The target is a citrate-binding protein-like protein from the PACMAD clade.

Target sequence: SLSLSLSLSLSTSKQRVYSSGVWQFEGYGYIPCGTSGASVMQIFGAAEHATTLMLHVYGGRLTYYHDVAAAGVVDAAIYDRWFRLNVIHDVAASNVTVFVDGERRLTAPGRGGDSHYFKFGVYGQSRNGMSYRMESRWRDVKVFTKCST

Starting nanobody, numbered sequentially rather than by an antibody scheme: QVQLVESGGGLVQPGGSLRLSCVASGFGNFNFSGFDFGWFRQAPGKEREGLSRIINGKGGYTSYSDSVKGRFTISRDNAKNTVYLQMNSLKPEDTAVYYCVAERFVKGIFKEYWGQGTQVTVSS

The two are predicted to dock like this:
């Protein structure tokens, strides 16, 4: 018989759209074993209709987009545990920094644009072979901005 | 249509160096600076192997496969619409056709464009 396919996508509203400043996403994520070929967190919005950041999952690795080389692996064993994710976007400095469980795991450039927001959940990525079932769980999601100095 | 033309391949002795160039054109309404680039290679009878990526952005981002890290360096010159691969300390196992690839994620949708390739042969 066909297995029931369950996809839980937490569609992020556009509550905190920003164009400048230093912004931080914090959330606790959980990705069950079996989810692969999916984007689980993004900074939506960049120059030329692009995204500023995507975090994908391939076979238990959390990656910068589809970059599975060592430099692109943000966390090598993300499955079946709660992890704390912090993502800091400094728009003026054009810099994105990703932390997993408090440890800095990736520094990447920003990609321009004048409108950004954080997204989380699951998006299938058709290029890199999607799993039949995809799920991510998120709790205690917060968005912060730096007070003016 | 995006077109990529590789050059700079050839025959070189082990331990030697080559610099590959990839000139890009045909972007329509997009700029060269809006694309990420990579180098791949394929030896006879083998699957294509991703070697390096370079992301456009302030501060830059590059990544390398373990097989070339420390020996190859990817770079880009946005003013010349060109991507380079500096290959040092070449070994016979580096013999392959080398391809430049342009990559772009537009609203989460991946697009890629491939060059025709340039042959690199490392032999005594």
């Amino acid at each position: 018989s066909l297995s029931l396919s369950l996809s839980l996508s937490l569609s992020t509203s556009k509550q905190r759209v920003y164009s400048s400043g230093v912004w931080q996403f914090e959330g606790y994520g959980y990705i069950p074993c079996g989810t692969s070929g999916a984007s689980v967190m993004q900074i939506f919005g960049a120059a030329e209709h692009a995204t500023t950041l995507m975090l994908h999952v391939y076979g238990g690795r959390l990656t910068y987009y589809h970059d599975v080389a060592a430099a692109g692996v943000v966390d090598a064993a993300i499955y079946d545990r709660w992890f704390r994710l912090n993502v800091i976007h400094d728009v003026a400095a054009s810099n994105v920094t990703v932390f997993v469980d408090g440890e800095r795991r990736l520094t990447a450039p920003g990609r321009g644009g004048d409108s950004h927001y954080f997204k989380f959940g699951v998006y299938g990525q058709s290029r890199n072979g999607m799993s039949y079932r995809m799920e991510s769980r998120w709790r205690d999601v917060k968005v912060f901005t730096k007070c003016s100095t | 249509q995006v077109q990529l033309v590789e050059s700079g391949g050839g025959l070189v002795q082990p331990g030697g160096s080559l610099r590959l160039s990839c000139v890009a054109s045909g972007f329509g309404n997009f700029n060269f600076s809006g694309f990420d680039f990579g180098w791949f290679r394929q030896a006879p009878g083998k699957e294509r192997e991703g070697l390096s990526r370079i992301i456009n952005g302030k501060g830059g981002y590059t990544s390398y496969s373990d097989s070339v890290k420390g020996r190859f360096t990817i770079s880009r010159d946005n003013a010349k619409n060109t991507v380079y691969l500096q290959m040092n300390s070449l070994k016979p196992e580096d013999t392959a056709v080398y391809y430049c690839v342009a990559e772009r994620f537009v609203k989460g949708i991946f697009k890629e464009y491939w060059g025709q390739g340039t042959q690199v042969t490392v032999s005594s």

Nothing here is measured in an assay: all structures and effects on binding are computed predictions.

## Variant 1: positions 55 and 61

Problem: The starting nanobody is the first template. What happens when its CDR2 receives Ile55→Glu and Tyr61→Gly?

Solution: The pair is predicted to be severely damaging, and no reliable bound pose emerges. In the template, both residues rest against target Tyr64 and Pro109, while Tyr61 also touches target Leu106 and hydrogen-bonds to Asp67 and the Ala71 backbone. Removing a ring and adding a charge probably spoils this largely nonpolar fit, though the two effects cannot be separated.

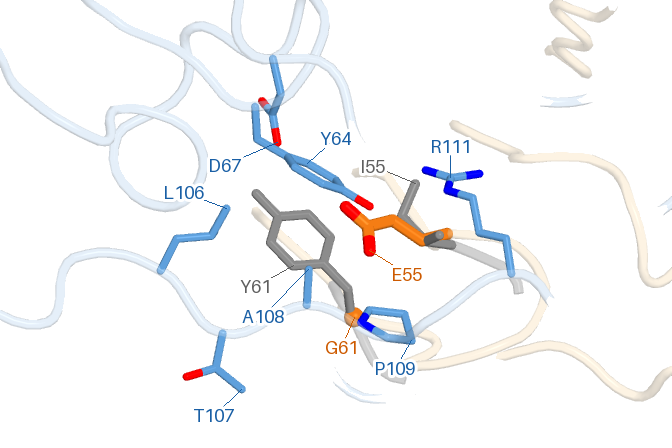
Ile55→Glu and Tyr61→Gly are laid onto the template's pose, with old side chains gray, new ones orange, and target residues including Tyr64, Asp67 and Pro109 blue. The close-ups each come from a single predicted structure, whose polar contacts are dashed; the description keeps to bonds found in a majority of the models.

## Variant 2: positions 58 and 60

Problem: How does CDR2 respond to Lys58→Pro with Gly60→Pro?

Solution: The modelled interface deteriorates sharply, leaving the nanobody's placement uncertain. The template's Lys58 leans on target Ser94, and its Gly60 only grazes target Pro109. With so little direct contact at stake, a plausible cause is that proline, which restricts backbone angles, distorts the loop.

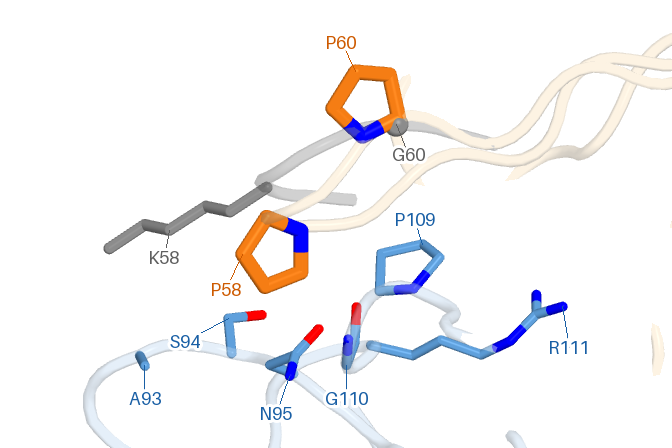
Lys58→Pro and Gly60→Pro are overlaid on the template's pose near target Ser94 and Pro109.

## Variant 3: position 61

Problem: What does Tyr61→Phe do on its own?

Solution: It is predicted to destabilize the complex greatly, with no convincing pose. Phenylalanine keeps the ring that lies against target Tyr64, Leu106 and Pro109, but lacks the hydroxyl. This suggests that the hydrogen bonds to target Asp67 and the Ala71 backbone matter in this template.

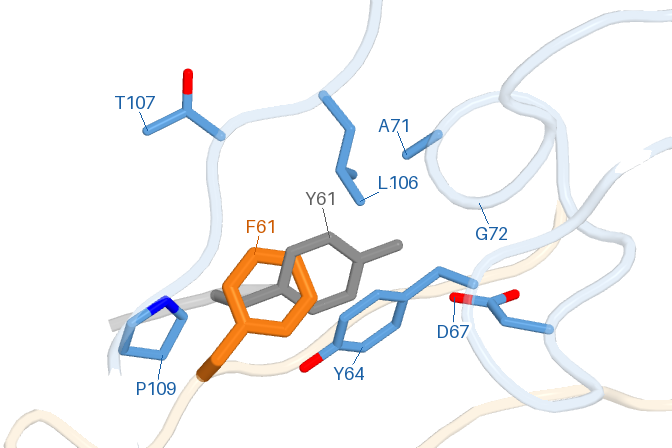
Tyr61→Phe is shown with target Tyr64, Asp67, Ala71, Leu106 and Pro109.

## Variant 4: positions 36 and 56

Problem: What follows from Asp36→Thr in CDR1 together with Asn56→Asp in CDR2?

Solution: Heavy damage is predicted, and the nanobody cannot be placed reliably. Its Asp36 forms a salt bridge with target Arg111 in the template, whereas Asn56 has no consistent partner. Neutral threonine cannot keep that charge pairing, which may explain the result, although the new aspartate could also contribute.

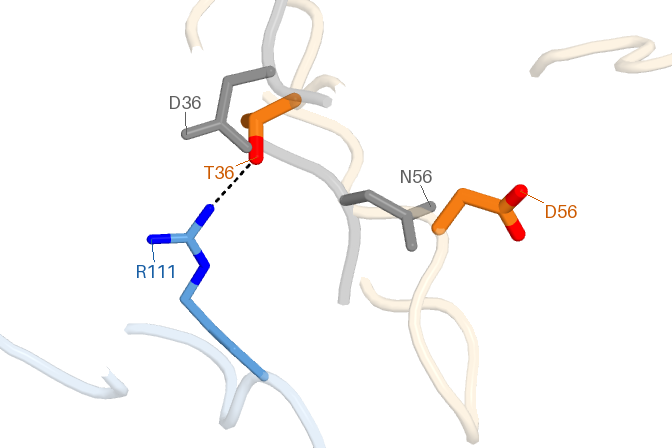
Asp36→Thr and Asn56→Asp appear beside target Arg111.

## Variant 5: position 60

Problem: How does the nanobody fare with Gly60→Glu?

Solution: The modelled interface improves, and this variant becomes the template. Like glycine, the glutamate only brushes target Pro109, so its own contacts do not explain the gain. Elsewhere, binder Asn31 adds a backbone hydrogen bond to target Glu48, and binder Tyr61 settles against target Ala71, hinting at an indirect effect.

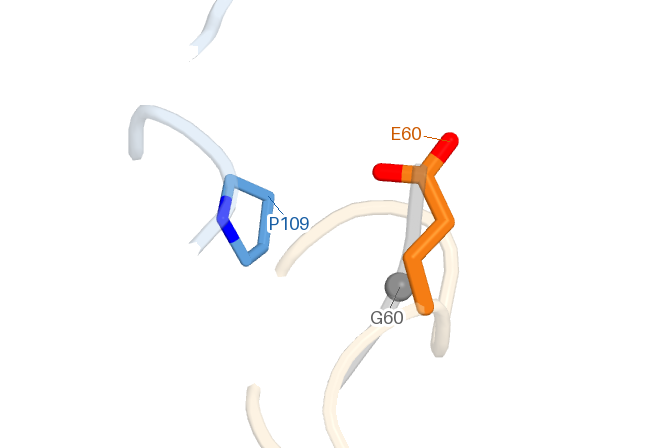
Gly60→Glu is shown next to target Pro109.

## Variant 6: position 60

Problem: What is the effect of Glu60→Pro in the new template?

Solution: The substitution is predicted to be highly damaging, and no dependable pose remains. Glu60 hardly meets target Pro109, so backbone restriction is a likelier cause than lost contact. Proline here might likewise suffice to explain variant 2.

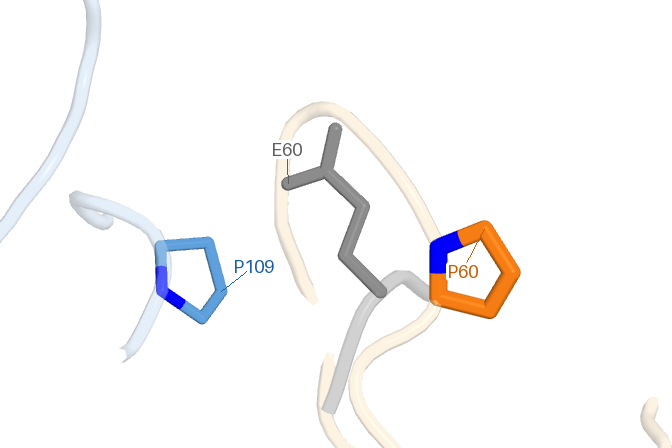
Glu60→Pro is shown next to target Pro109.

## Variant 7: positions 36 and 105

Problem: What comes of pairing Asp36→Leu in CDR1 with Phe105→Leu in CDR3?

Solution: Together they are predicted to destabilize the complex severely, leaving no credible pose. Leucine at 36 cannot form the salt bridge to target Arg111. At 105, it replaces a ring nestled against target Met54, His56, Tyr65 and His66. Either change could be responsible.

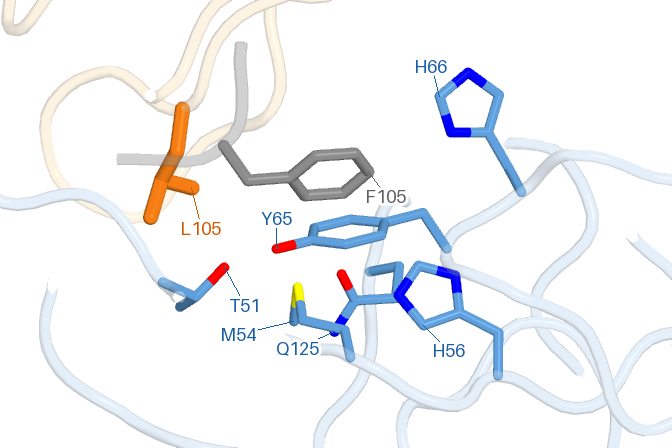
Phe105→Leu is laid onto the template's pose among target Met54, His56, Tyr65 and His66.

## Variant 8: positions 105 and 107

Problem: What if Phe105→Leu is instead combined with Lys107→Leu?

Solution: The modelled interface deteriorates drastically, with no trustworthy placement. Besides altering the aromatic contact at 105, the pair removes a lysine that lies along target His49 and shares a backbone-to-backbone hydrogen bond with it. Leucine can make that bond in principle, so altered side-chain fit or loop shape may be involved.

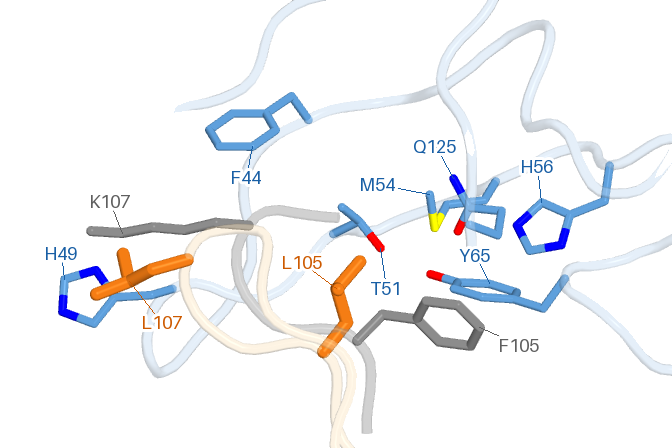
Phe105→Leu and Lys107→Leu are overlaid on the template's pose near target His49, Met54, His56 and Tyr65.

## Variant 9: positions 56 and 107

Problem: How do Asn56→Asp and Lys107→Leu behave together?

Solution: This combination is predicted to be very damaging, and its pose is unresolved. In the current template, binder Asn56 touches and hydrogen-bonds to target Arg111, while binder Lys107 holds target His49. Both contacts may be disturbed. Each substitution also appears in another damaging pair, but neither has been isolated.

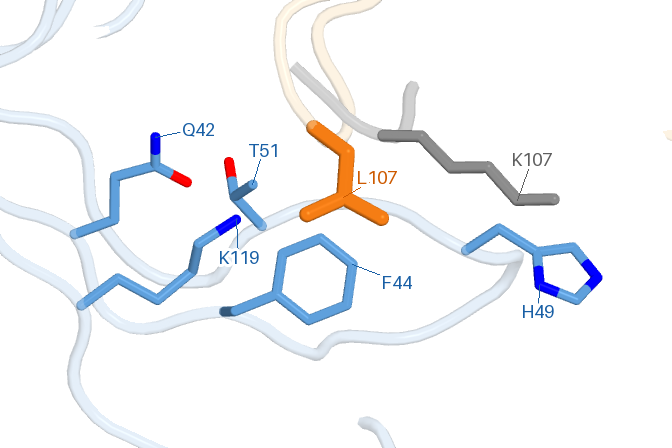
Lys107→Leu is laid onto the template's pose near target Phe44, His49 and Thr51.

## Variant 10: positions 105 and 108

Problem: What happens when CDR3 takes Phe105→Asp and Gly108→Ala?

Solution: The modelled interface improves greatly, and both substitutions enter the template. Asp105 keeps the ring's contact with target Met54 but trades His56, Tyr65 and His66 for His49, Ala50 and Thr51. It hydrogen-bonds to the Ala50 and Thr51 backbone and the Thr51 side chain, donors that suit a carboxylate.

Where glycine only skimmed the surface, Ala108 rests on target Tyr123 and makes a backbone hydrogen bond to Gln125. Binder Phe110 reaches target His56, and binder Glu112 bonds to target His66, although the contacts gained in variant 5 and Tyr61's bond to target Ala71 disappear. The new polar network plausibly drives the gain, but the pair shares the credit.

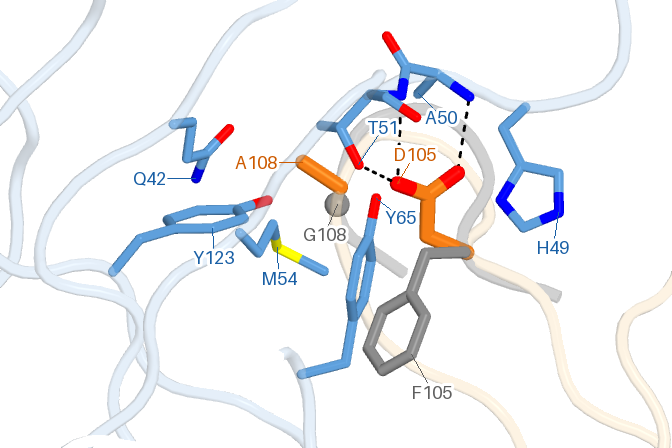
Phe105→Asp and Gly108→Ala are shown with target His49, Ala50, Thr51, Met54 and Tyr123.

## Variant 11: position 112

Problem: How does Glu112→Phe, further along CDR3, affect the complex?

Solution: It is predicted to destabilize the complex. Glu112 forms a salt bridge with target Arg127 and a hydrogen bond with His66, whereas phenylalanine merely leans on His66. Binder Asn56 also loses its hydrogen bond to target Arg111. A ring seems a poor exchange for these polar interactions.

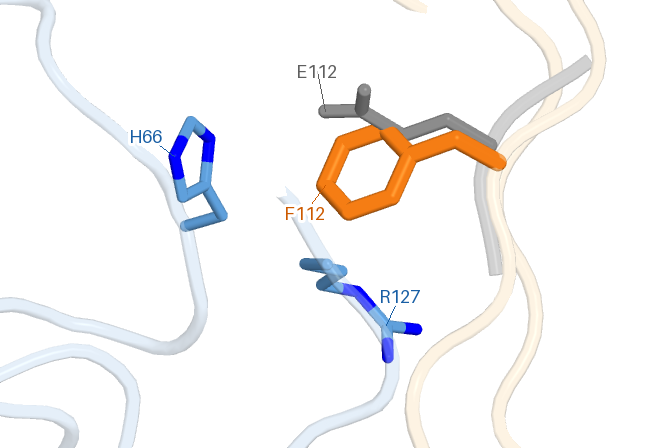
Glu112→Phe appears with target His66 and Arg127.

## Variant 12: position 108

Problem: What does Ala108→Thr do?

Solution: The modelled interface deteriorates. Threonine retains alanine's contacts with target Tyr123 and Gln125 and also reaches Gln42, but the hydrogen bond between binder Asn56 and target Arg111 is lost. The branched side chain may nudge the nanobody out of its preferred position.

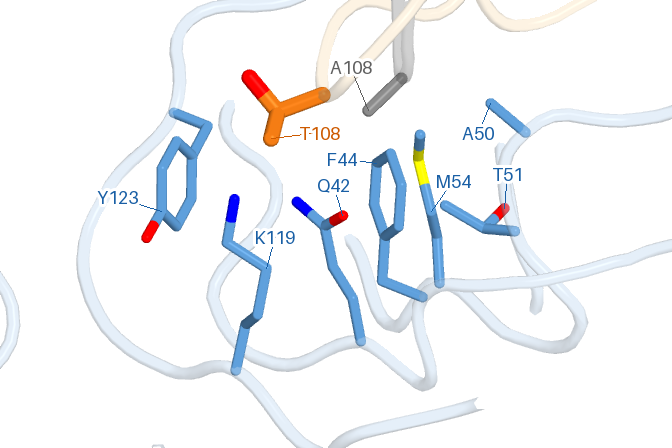
Ala108→Thr is shown among target Gln42, Phe44, Lys119 and Tyr123.

## Variant 13: positions 61 and 108

Problem: What results from Tyr61→Leu with Ala108→Leu?

Solution: The pair is predicted to be strongly damaging. Leu61 touches target Pro109, as tyrosine does in this template. Leu108 keeps alanine's partners and adds target Gln42, Phe44 and Lys119, so lost contacts do not explain the result. Crowding at 108 or the missing aromatic side chain at 61 might, and more contact need not mean a better fit.

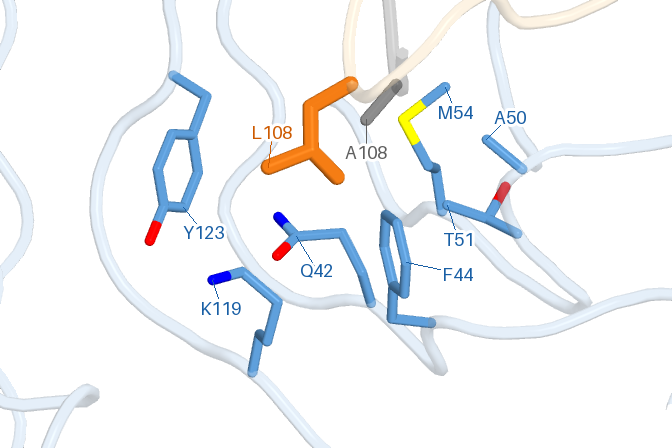
Ala108→Leu is shown among target Gln42, Phe44, Lys119 and Tyr123.

## Variant 14: position 104

Problem: How does CDR3 respond to Arg104→Lys?

Solution: The substitution is predicted to be tolerated, with little net change, so the template keeps arginine. Arg104 touches target His49 and hydrogen-bonds to the Glu48 backbone, while lysine forms a salt bridge with Glu48. Gains and losses elsewhere appear to cancel: binder Lys107 regains its backbone bond to target His49, for example, but binder Asp105 loses its bond to target Ala50.

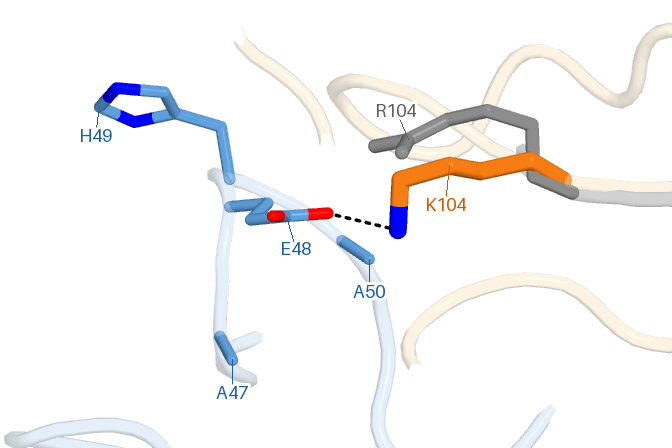
Arg104→Lys appears beside target Glu48, His49 and Ala50.

## Variant 15: positions 104 and 108

Problem: What is the effect of Arg104→Asp with Ala108→Gly?

Solution: The pair is predicted to be advantageous and is carried forward. Asp104 gives up arginine's contacts with target Glu48 and His49 and finds no lasting partner. Gly108 exchanges alanine's contacts with target Tyr123 and Gln125 for a backbone hydrogen bond to Gln42. Binder Asn56 now meets target His49, and binder Arg53 meets target Tyr65, though it also approaches the like-charged target Arg111. The loop may seat more comfortably, but neither substitution can be credited alone.

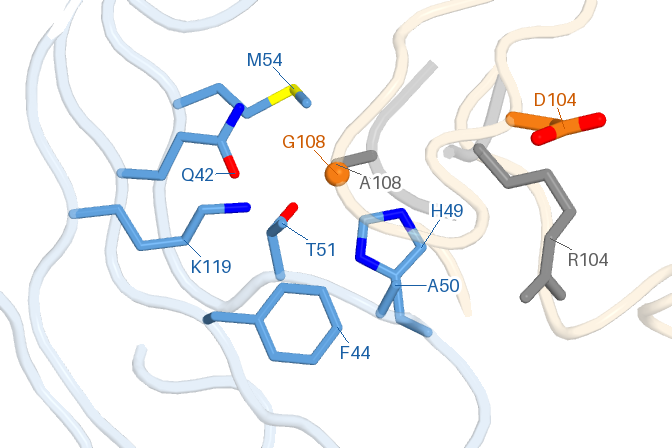
Arg104→Asp and Ala108→Gly are shown with target Gln42, Phe44, His49 and Thr51.

## What the predictions favor

Variant 15 is the best design overall, with a modelled interface far better than the starting one. It carries Gly60→Glu, Arg104→Asp and Phe105→Asp, with position 108 back at glycine.

Final sequence: QVQLVESGGGLVQPGGSLRLSCVASGFGNFNFSGFDFGWFRQAPGKEREGLSRIINGKGEYTSYSDSVKGRFTISRDNAKNTVYLQMNSLKPEDTAVYYCVAEDDVKGIFKEYWGQGTQVTVSS

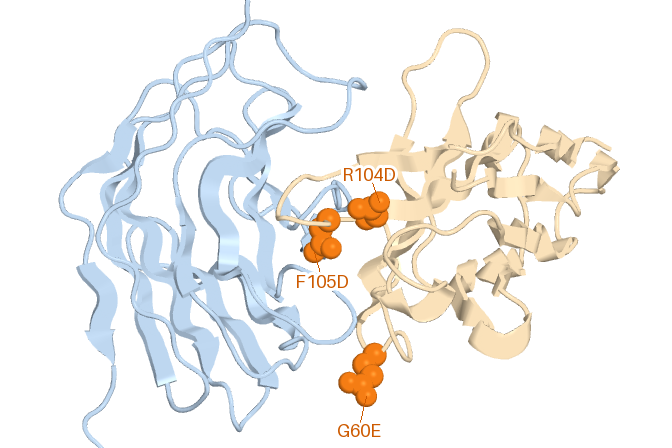
The whole final complex shows the target in pale blue and the binder in pale orange, with side chains that differ from the start as orange spheres.

In CDR3, the predictions favor designs with aspartate at 105, hydrogen-bonded to the target's His49–Thr51 loop, and a small residue at 108, glycine or alanine. Aromatic Phe110 then covers target Met54, His56, Tyr65 and His66, the surface that binder Phe105 occupies at the start. Glutamate is preferred to phenylalanine at 112, beside target His66, while position 104 need not be positive.

Outside CDR3, the favored design holds target Arg111 with acidic Asp36 and polar Asn56, and target Asp67 with the hydroxyl of Ser63. Nonpolar Ile55 and aromatic Tyr61 cover target Pro109, with Tyr61 also reaching target Tyr64. Glutamate at 60 seems to help indirectly.

The predictions argue against proline at 60, removing the hydroxyl of Tyr61, and side chains larger than alanine at 108. Replacing Asp36, Ile55, Asn56, Lys58 or Lys107, or putting leucine at 105, also looks risky, though that evidence comes only from paired substitutions.